# Fitting an antibody to an HPt domain

The target is an HPt domain-containing protein from Puniceicoccales, possibly shown here as one domain of a longer chain. The site is mostly helical, mixing greasy target residues such as F24, I43, L46 and F76 with polar ones such as E50, H75, N83 and R94.

Target sequence: MDQISEIDGIEYDRDLPLFDGDHFSGVFDPENPDARKSLLLEIFGLFREECGSRVEAVERFLGQAADTVYRENIHFIAGSAANLGMARLAGLCRGVEQAIIVGRTFDLSACRVALRWEYESSCEAFSADPLVR

The binder is an antibody Fv with heavy (HC) and light (LC) chains, each numbered sequentially rather than by an antibody scheme.

Starting sequences: VH: QVQLVQSGAEVKKPGSSVKVSCKASGYSLIFLYINWVRQAPGQGLEWMGWINMNDGDPYYNPKFKGRVTITADKSTSTAYMELSSLRSEDTAVYYCARSLLLRPFDYWGQGTTVTVSS VL: DIVMTQSPDSLAVSLGERATINCRSSQSLLDSGGNPRVEWYQQKPGQPPKLLIYKVSNRASGVPDRFSGSGSGTDFTLTISSLQAEDVAVYYCFHRSFSLSTFGGGTKVEIK

Nothing here is measured: structures are modeled, and every verdict on binding is a prediction drawn from them. Each variant is compared with the parent sequence, the best design so far. The starting design has no reliable placement on the target, so its contacts are unknown.

## The heavy and light chain loops

Problem: HC L101→S trades a greasy CDR-H3 side chain for a small polar one. What does that do?

Solution: The variant scores below the parent sequence. Neither docks convincingly, so contacts cannot explain the drop.

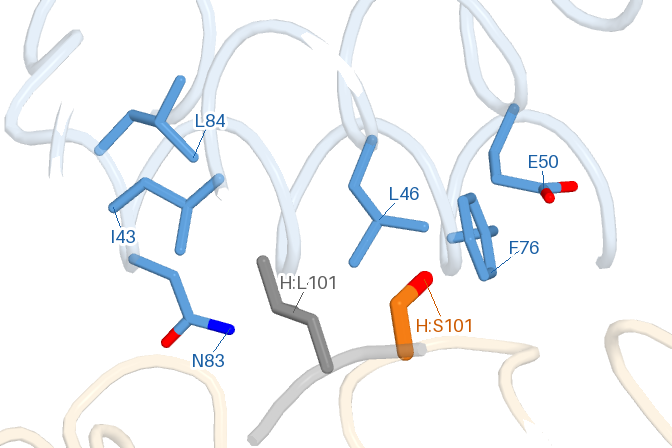
HC L101→S near target L46, E50 and F76, with the old side chain in gray, the new one in orange and target residues in blue. Here and below, any dashes link polar atoms that lie close in one sampled model; the description keeps to bonds found in a majority of the models.

Problem: How does LC S32→G, which strips a side chain from CDR-L1, fare?

Solution: Predicted affinity is about the same. The placement remains uncertain, and the serine stays.

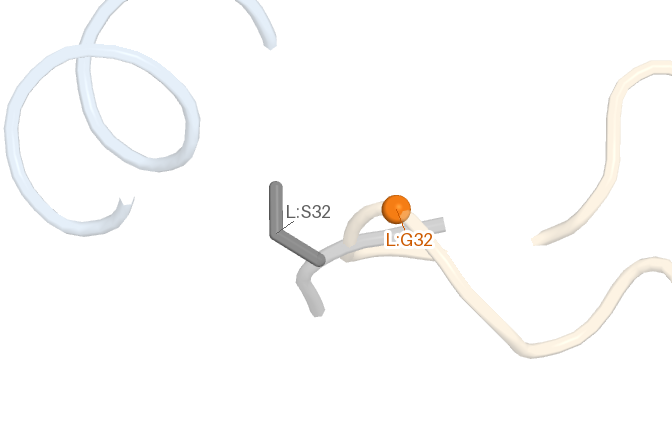
LC S32→G, with the old binder laid onto the new pose and no target residue near enough to draw.

Problem: HC F31→W enlarges a CDR-H1 ring, while HC L101→M makes a CDR-H3 side chain more flexible. What follows?

Solution: The pair scores level with the parent sequence and still has no dependable pose. Neither mutation is kept.

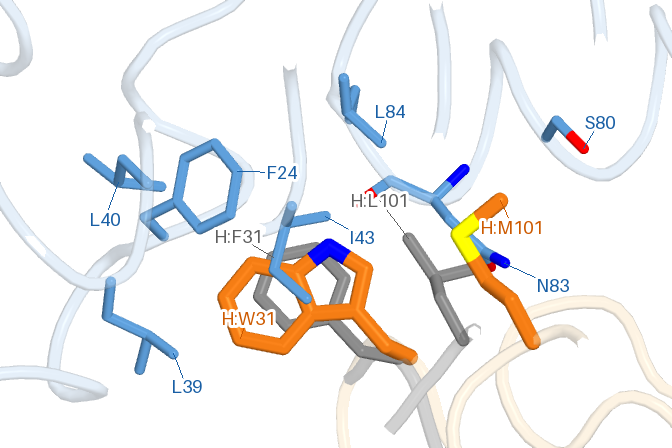
HC F31→W and L101→M, with target F24, I43, S80 and N83.

Problem: What about a larger aromatic in CDR-L3, LC F98→W?

Solution: It makes no real difference in silico. The binding mode is still unresolved, and the phenylalanine remains.

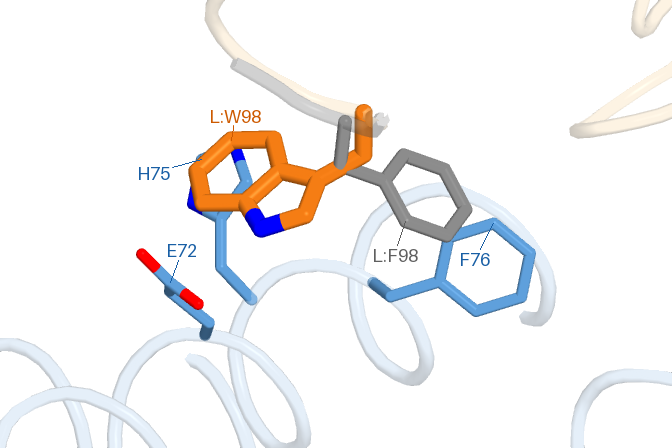
LC F98→W near target E72, H75 and F76, with the old binder laid onto the new pose.

Problem: LC R37→K swaps one positive CDR-L1 residue, with no established contacts, for another. Does it matter?

Solution: Predicted affinity is far higher, and this variant becomes the parent sequence. The antibody now takes a well-defined position, with LC K37 forming a salt bridge to target E50. Arginine is positive too, so charge alone cannot be the reason. Lysine's compact tip may fit where the broad guanidinium group does not.

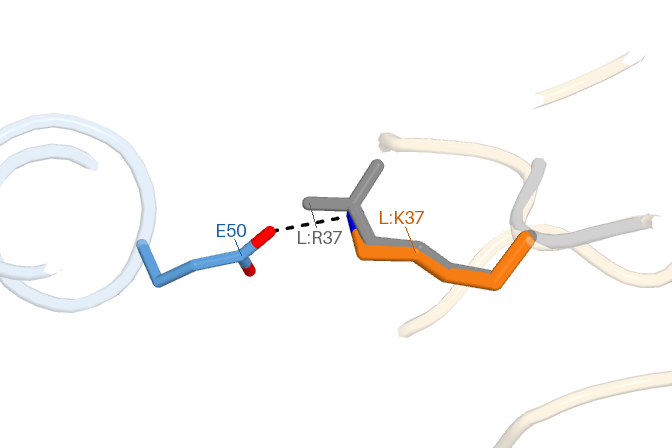
LC R37→K beside target E50, with the old binder laid onto the new pose.

## Around CDR-H1, CDR-H3 and CDR-L3

Problem: HC Y33 grazes target G79, S80 and N83. What happens when HC Y33→F removes its hydroxyl?

Solution: The variant underperforms in silico. The phenylalanine makes no lasting contact, and HC L101 loses its packing against target S80. The hydroxyl may help seat the loops against this small, fairly polar patch.

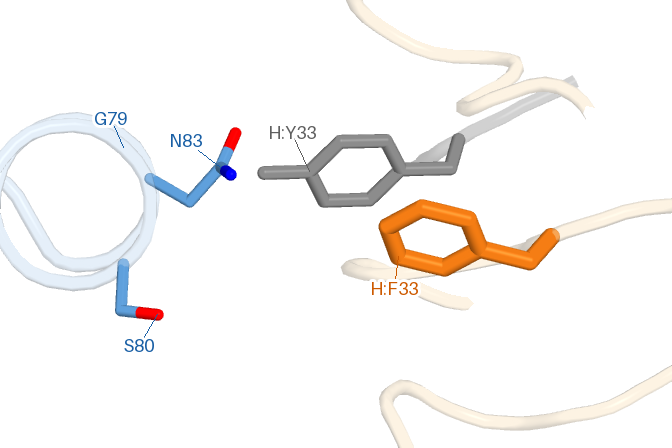
HC Y33→F, with target G79, S80 and N83.

Problem: HC I30 rests on target H23, F24 and V27, and LC F98 on target H75 and F76. How do HC I30→T and LC F98→K fare together?

Solution: They score far below the parent sequence, and the pose becomes unreliable again. Both put polar groups where nonpolar side chains met aromatic rings, a plausible cause, though the blame cannot be divided between them.

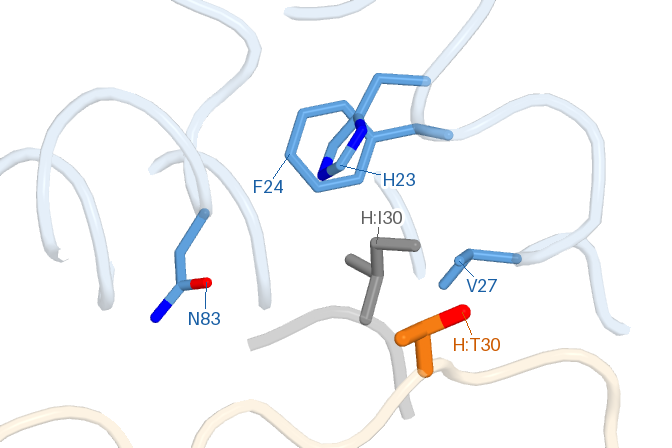
HC I30→T, with target H23, F24, V27 and N83.

Problem: HC R103 forms a salt bridge with target E42 and leans on target L46. What does HC R103→I do?

Solution: Predicted affinity is lower. Isoleucine keeps the L46 contact but cannot pair with E42. Elsewhere, HC L32 reaches target N83 and LC S32 hydrogen-bonds to target S53, while HC I30 and F31 lose some packing. Arginine probably suits this spot by offering both a greasy stem and a charged tip.

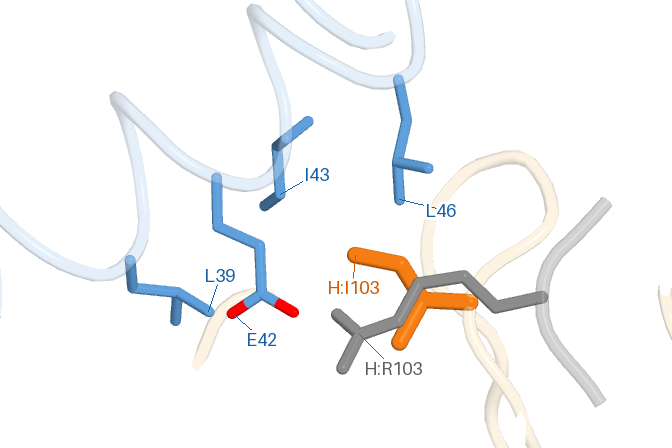
HC R103→I, with target L39, E42, I43 and L46.

Problem: HC Y27 lies against target loop residues F28 and D29. What comes of HC Y27→D?

Solution: The score is essentially unchanged, and the tyrosine stays. Aspartate holds no steady contact, which suggests that this loop packing contributes little.

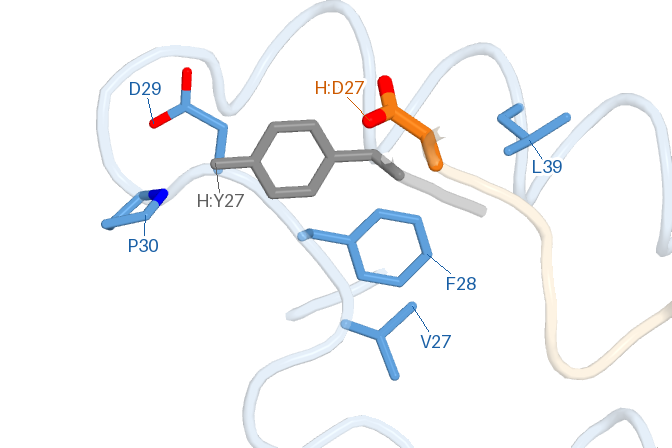
HC Y27→D, with target V27, F28, D29 and P30.

Problem: With LC F98 now seated on target H75 and F76, how does LC F98→W do?

Solution: This time it scores below the parent sequence. Tryptophan keeps target F76 and reaches R54 and E72, but gives up H75, while HC R103 adds packing on target E42. The smaller ring seems to fit the H75 and F76 pair better, a preference that an unsettled pose may have hidden earlier.

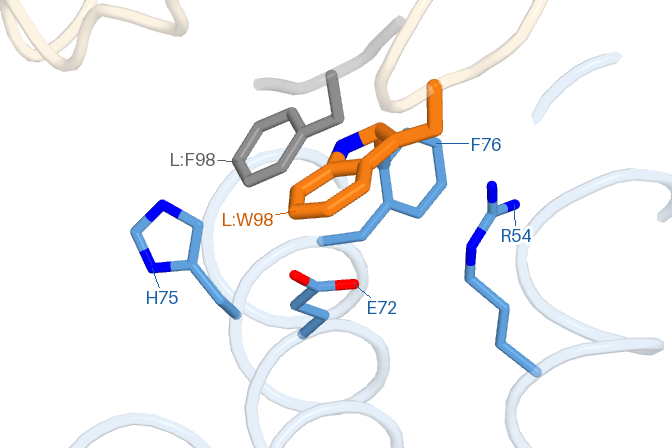
LC F98→W, with target R54, E72, H75 and F76.

## CDR-H2 and the surface around target N83

Problem: HC N54 packs against target N83, and HC L102 against target E50 and F76. What is the effect of HC N54→G with HC L102→M?

Solution: The variant outperforms the parent sequence in silico and replaces it. Methionine keeps both of leucine's partners, glycine only brushes N83, and HC L100 gains contact with target L46. Glycine may ease the CDR-H2 turn, or flexible methionine may settle CDR-H3, but neither mutation is tested alone.

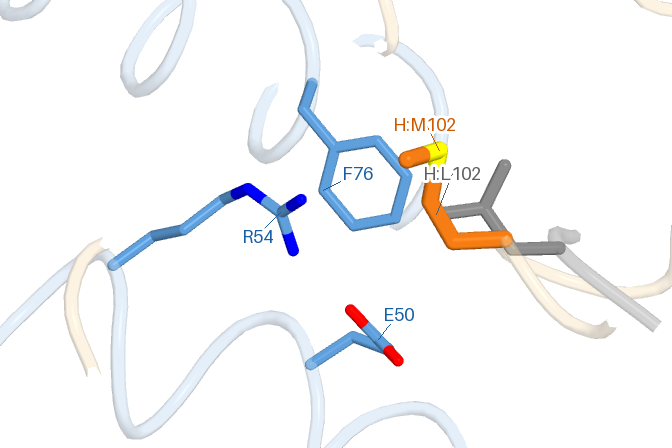
HC L102→M, with target E50, R54 and F76.

Problem: HC D55 makes a salt bridge with target R94. How does HC D55→Y compare?

Solution: Predicted affinity is much lower. Tyrosine touches target H75, A78, G79 and R94 and hydrogen-bonds to E97. However, the salt bridge goes, as do the hydrogen bonds from HC N52 to target N83 and from HC D57 to target H75. The bulky ring appears to disrupt a polar network worth more than its added packing.

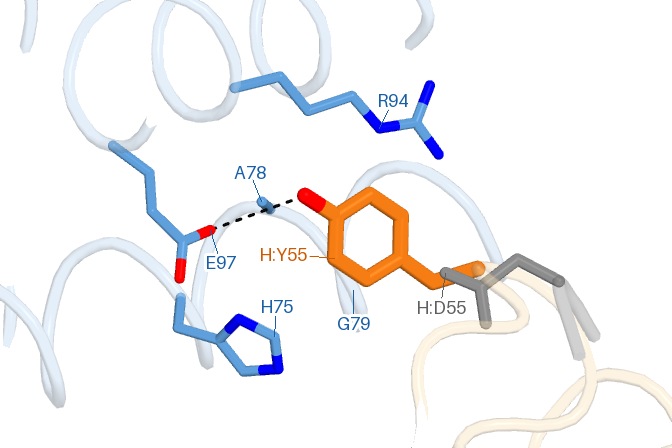
HC D55→Y, with target H75, A78, G79, R94 and E97.

Problem: HC F31 sits among target F24, F28, L39, L40, I43, N83 and L84. What happens with the smaller side chain of HC F31→V?

Solution: The variant scores above the parent sequence and is carried forward. Valine itself has no persistent contact, but its neighbors adjust: HC I30 trades target V27 for F28, HC L32 meets target N83, and HC D55 meets target A82. The ring may have been crowding the site, keeping nearby residues from settling.

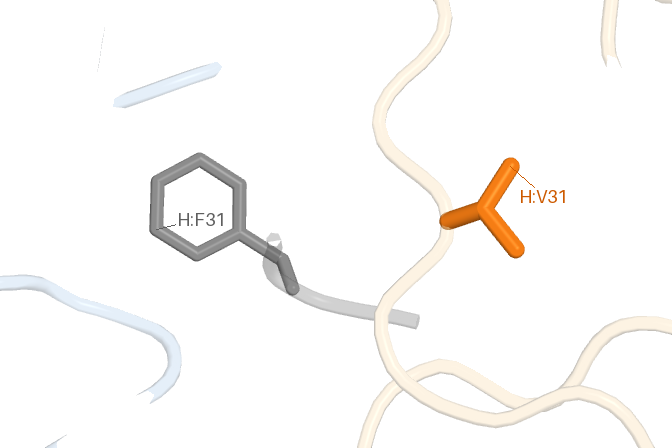
HC F31→V, with the old binder laid onto the new pose and no target residue close enough to draw.

Problem: HC V31 has no regular partner, while HC N52 hydrogen-bonds to the backbone of target G79. What do HC V31→L and HC N52→L do together?

Solution: They underperform in silico, and the pose shifts. HC L31 packs on target I43, S80, N83 and L84, with a backbone hydrogen bond to N83. HC L52 touches target G79 and N83 but cannot make asparagine's bond. Other contacts appear, while HC Y27, I30 and L32 each lose one. Renewed crowding, the missing bond or both could be responsible.

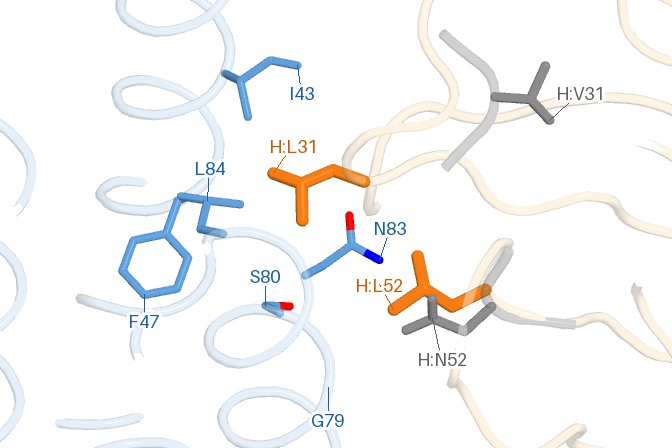
HC V31→L and N52→L, with target I43, G79, S80, N83 and L84 and the old binder laid onto the new pose.

## CDR-L1 and CDR-H2

Problem: LC K37 pairs with target E50. What does the uncharged LC K37→L do?

Solution: Predicted affinity is lower. Leucine makes no steady contact, although HC L101 now packs on target E50 and the backbone of HC M102 hydrogen-bonds to it. These apparently do not replace the salt bridge. Of the three residues tried here, lysine seems to offer the best combination of charge and shape.

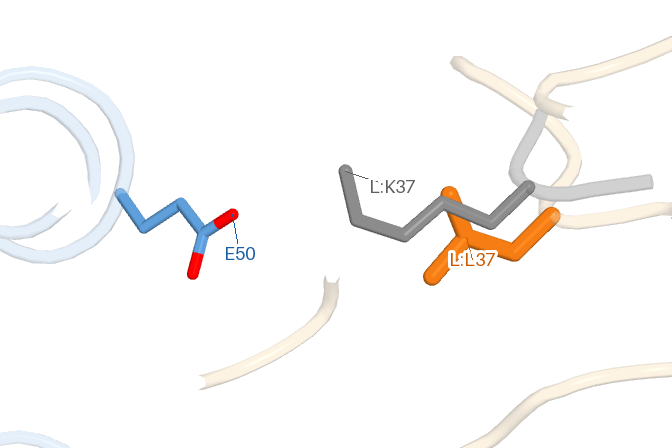
LC K37→L beside target E50.

Problem: HC N52 bonds to the target G79 backbone, and LC N35 has no stable contact. How do HC N52→L and LC N35→L fare?

Solution: The variant scores far below the parent sequence. HC L52 only packs on target N83, and LC L35 finds no partner. HC Y59 gains target H75, but HC I30 and L32 lose packing, and the backbone of HC G54 loses its hydrogen bond to target N83. Both variants carrying HC N52→L do worse, which casts suspicion on it without isolating it.

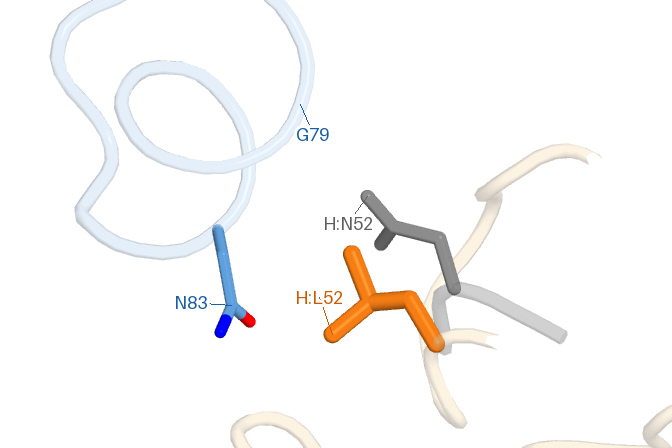
HC N52→L, with target G79 and N83.

## What this target wants

The best design carries LC R37→K with HC F31→V, N54→G and L102→M. Its predicted affinity is far higher than the starting design's, and its interface is confidently modeled.

Final sequences: VH: QVQLVQSGAEVKKPGSSVKVSCKASGYSLIVLYINWVRQAPGQGLEWMGWINMGDGDPYYNPKFKGRVTITADKSTSTAYMELSSLRSEDTAVYYCARSLLMRPFDYWGQGTTVTVSS VL: DIVMTQSPDSLAVSLGERATINCRSSQSLLDSGGNPKVEWYQQKPGQPPKLLIYKVSNRASGVPDRFSGSGSGTDFTLTISSLQAEDVAVYYCFHRSFSLSTFGGGTKVEIK

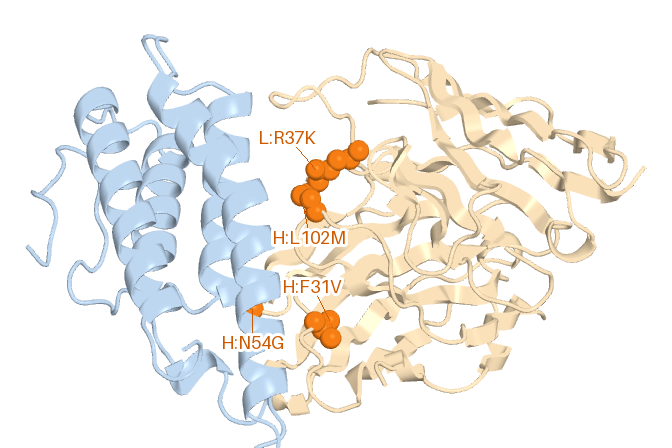
The whole final complex, with the target in pale blue, the binder in pale orange and side chains that differ from the start as orange spheres.

The predictions favor nonpolar side chains on the target's greasy surfaces. HC I30 covers target F24, F28, L39 and I43, while HC L100, L101 and M102 together cover target L46, F47 and F76. LC F98 rests on target H75 and F76, where phenylalanine does better than tryptophan.

Around this packing, they favor matched charges: LC K37 for target E50 and HC D55 for target R94. LC K55 also pairs with target E49, though it is untested. Arginine is preferred to isoleucine at HC 103, although its bridge to target E42 is absent from the final model.

Near target G79 and N83, the models favor small or polar residues: valine at HC 31, tyrosine at HC 33 and asparagine at HC 52, with HC G54 bonding through its backbone and HC D57 reaching target H75.

They argue against replacing charged or hydrogen-bonding partners with greasy ones, making HC 30 and LC 98 polar together, and adding bulk simply to touch more of the target.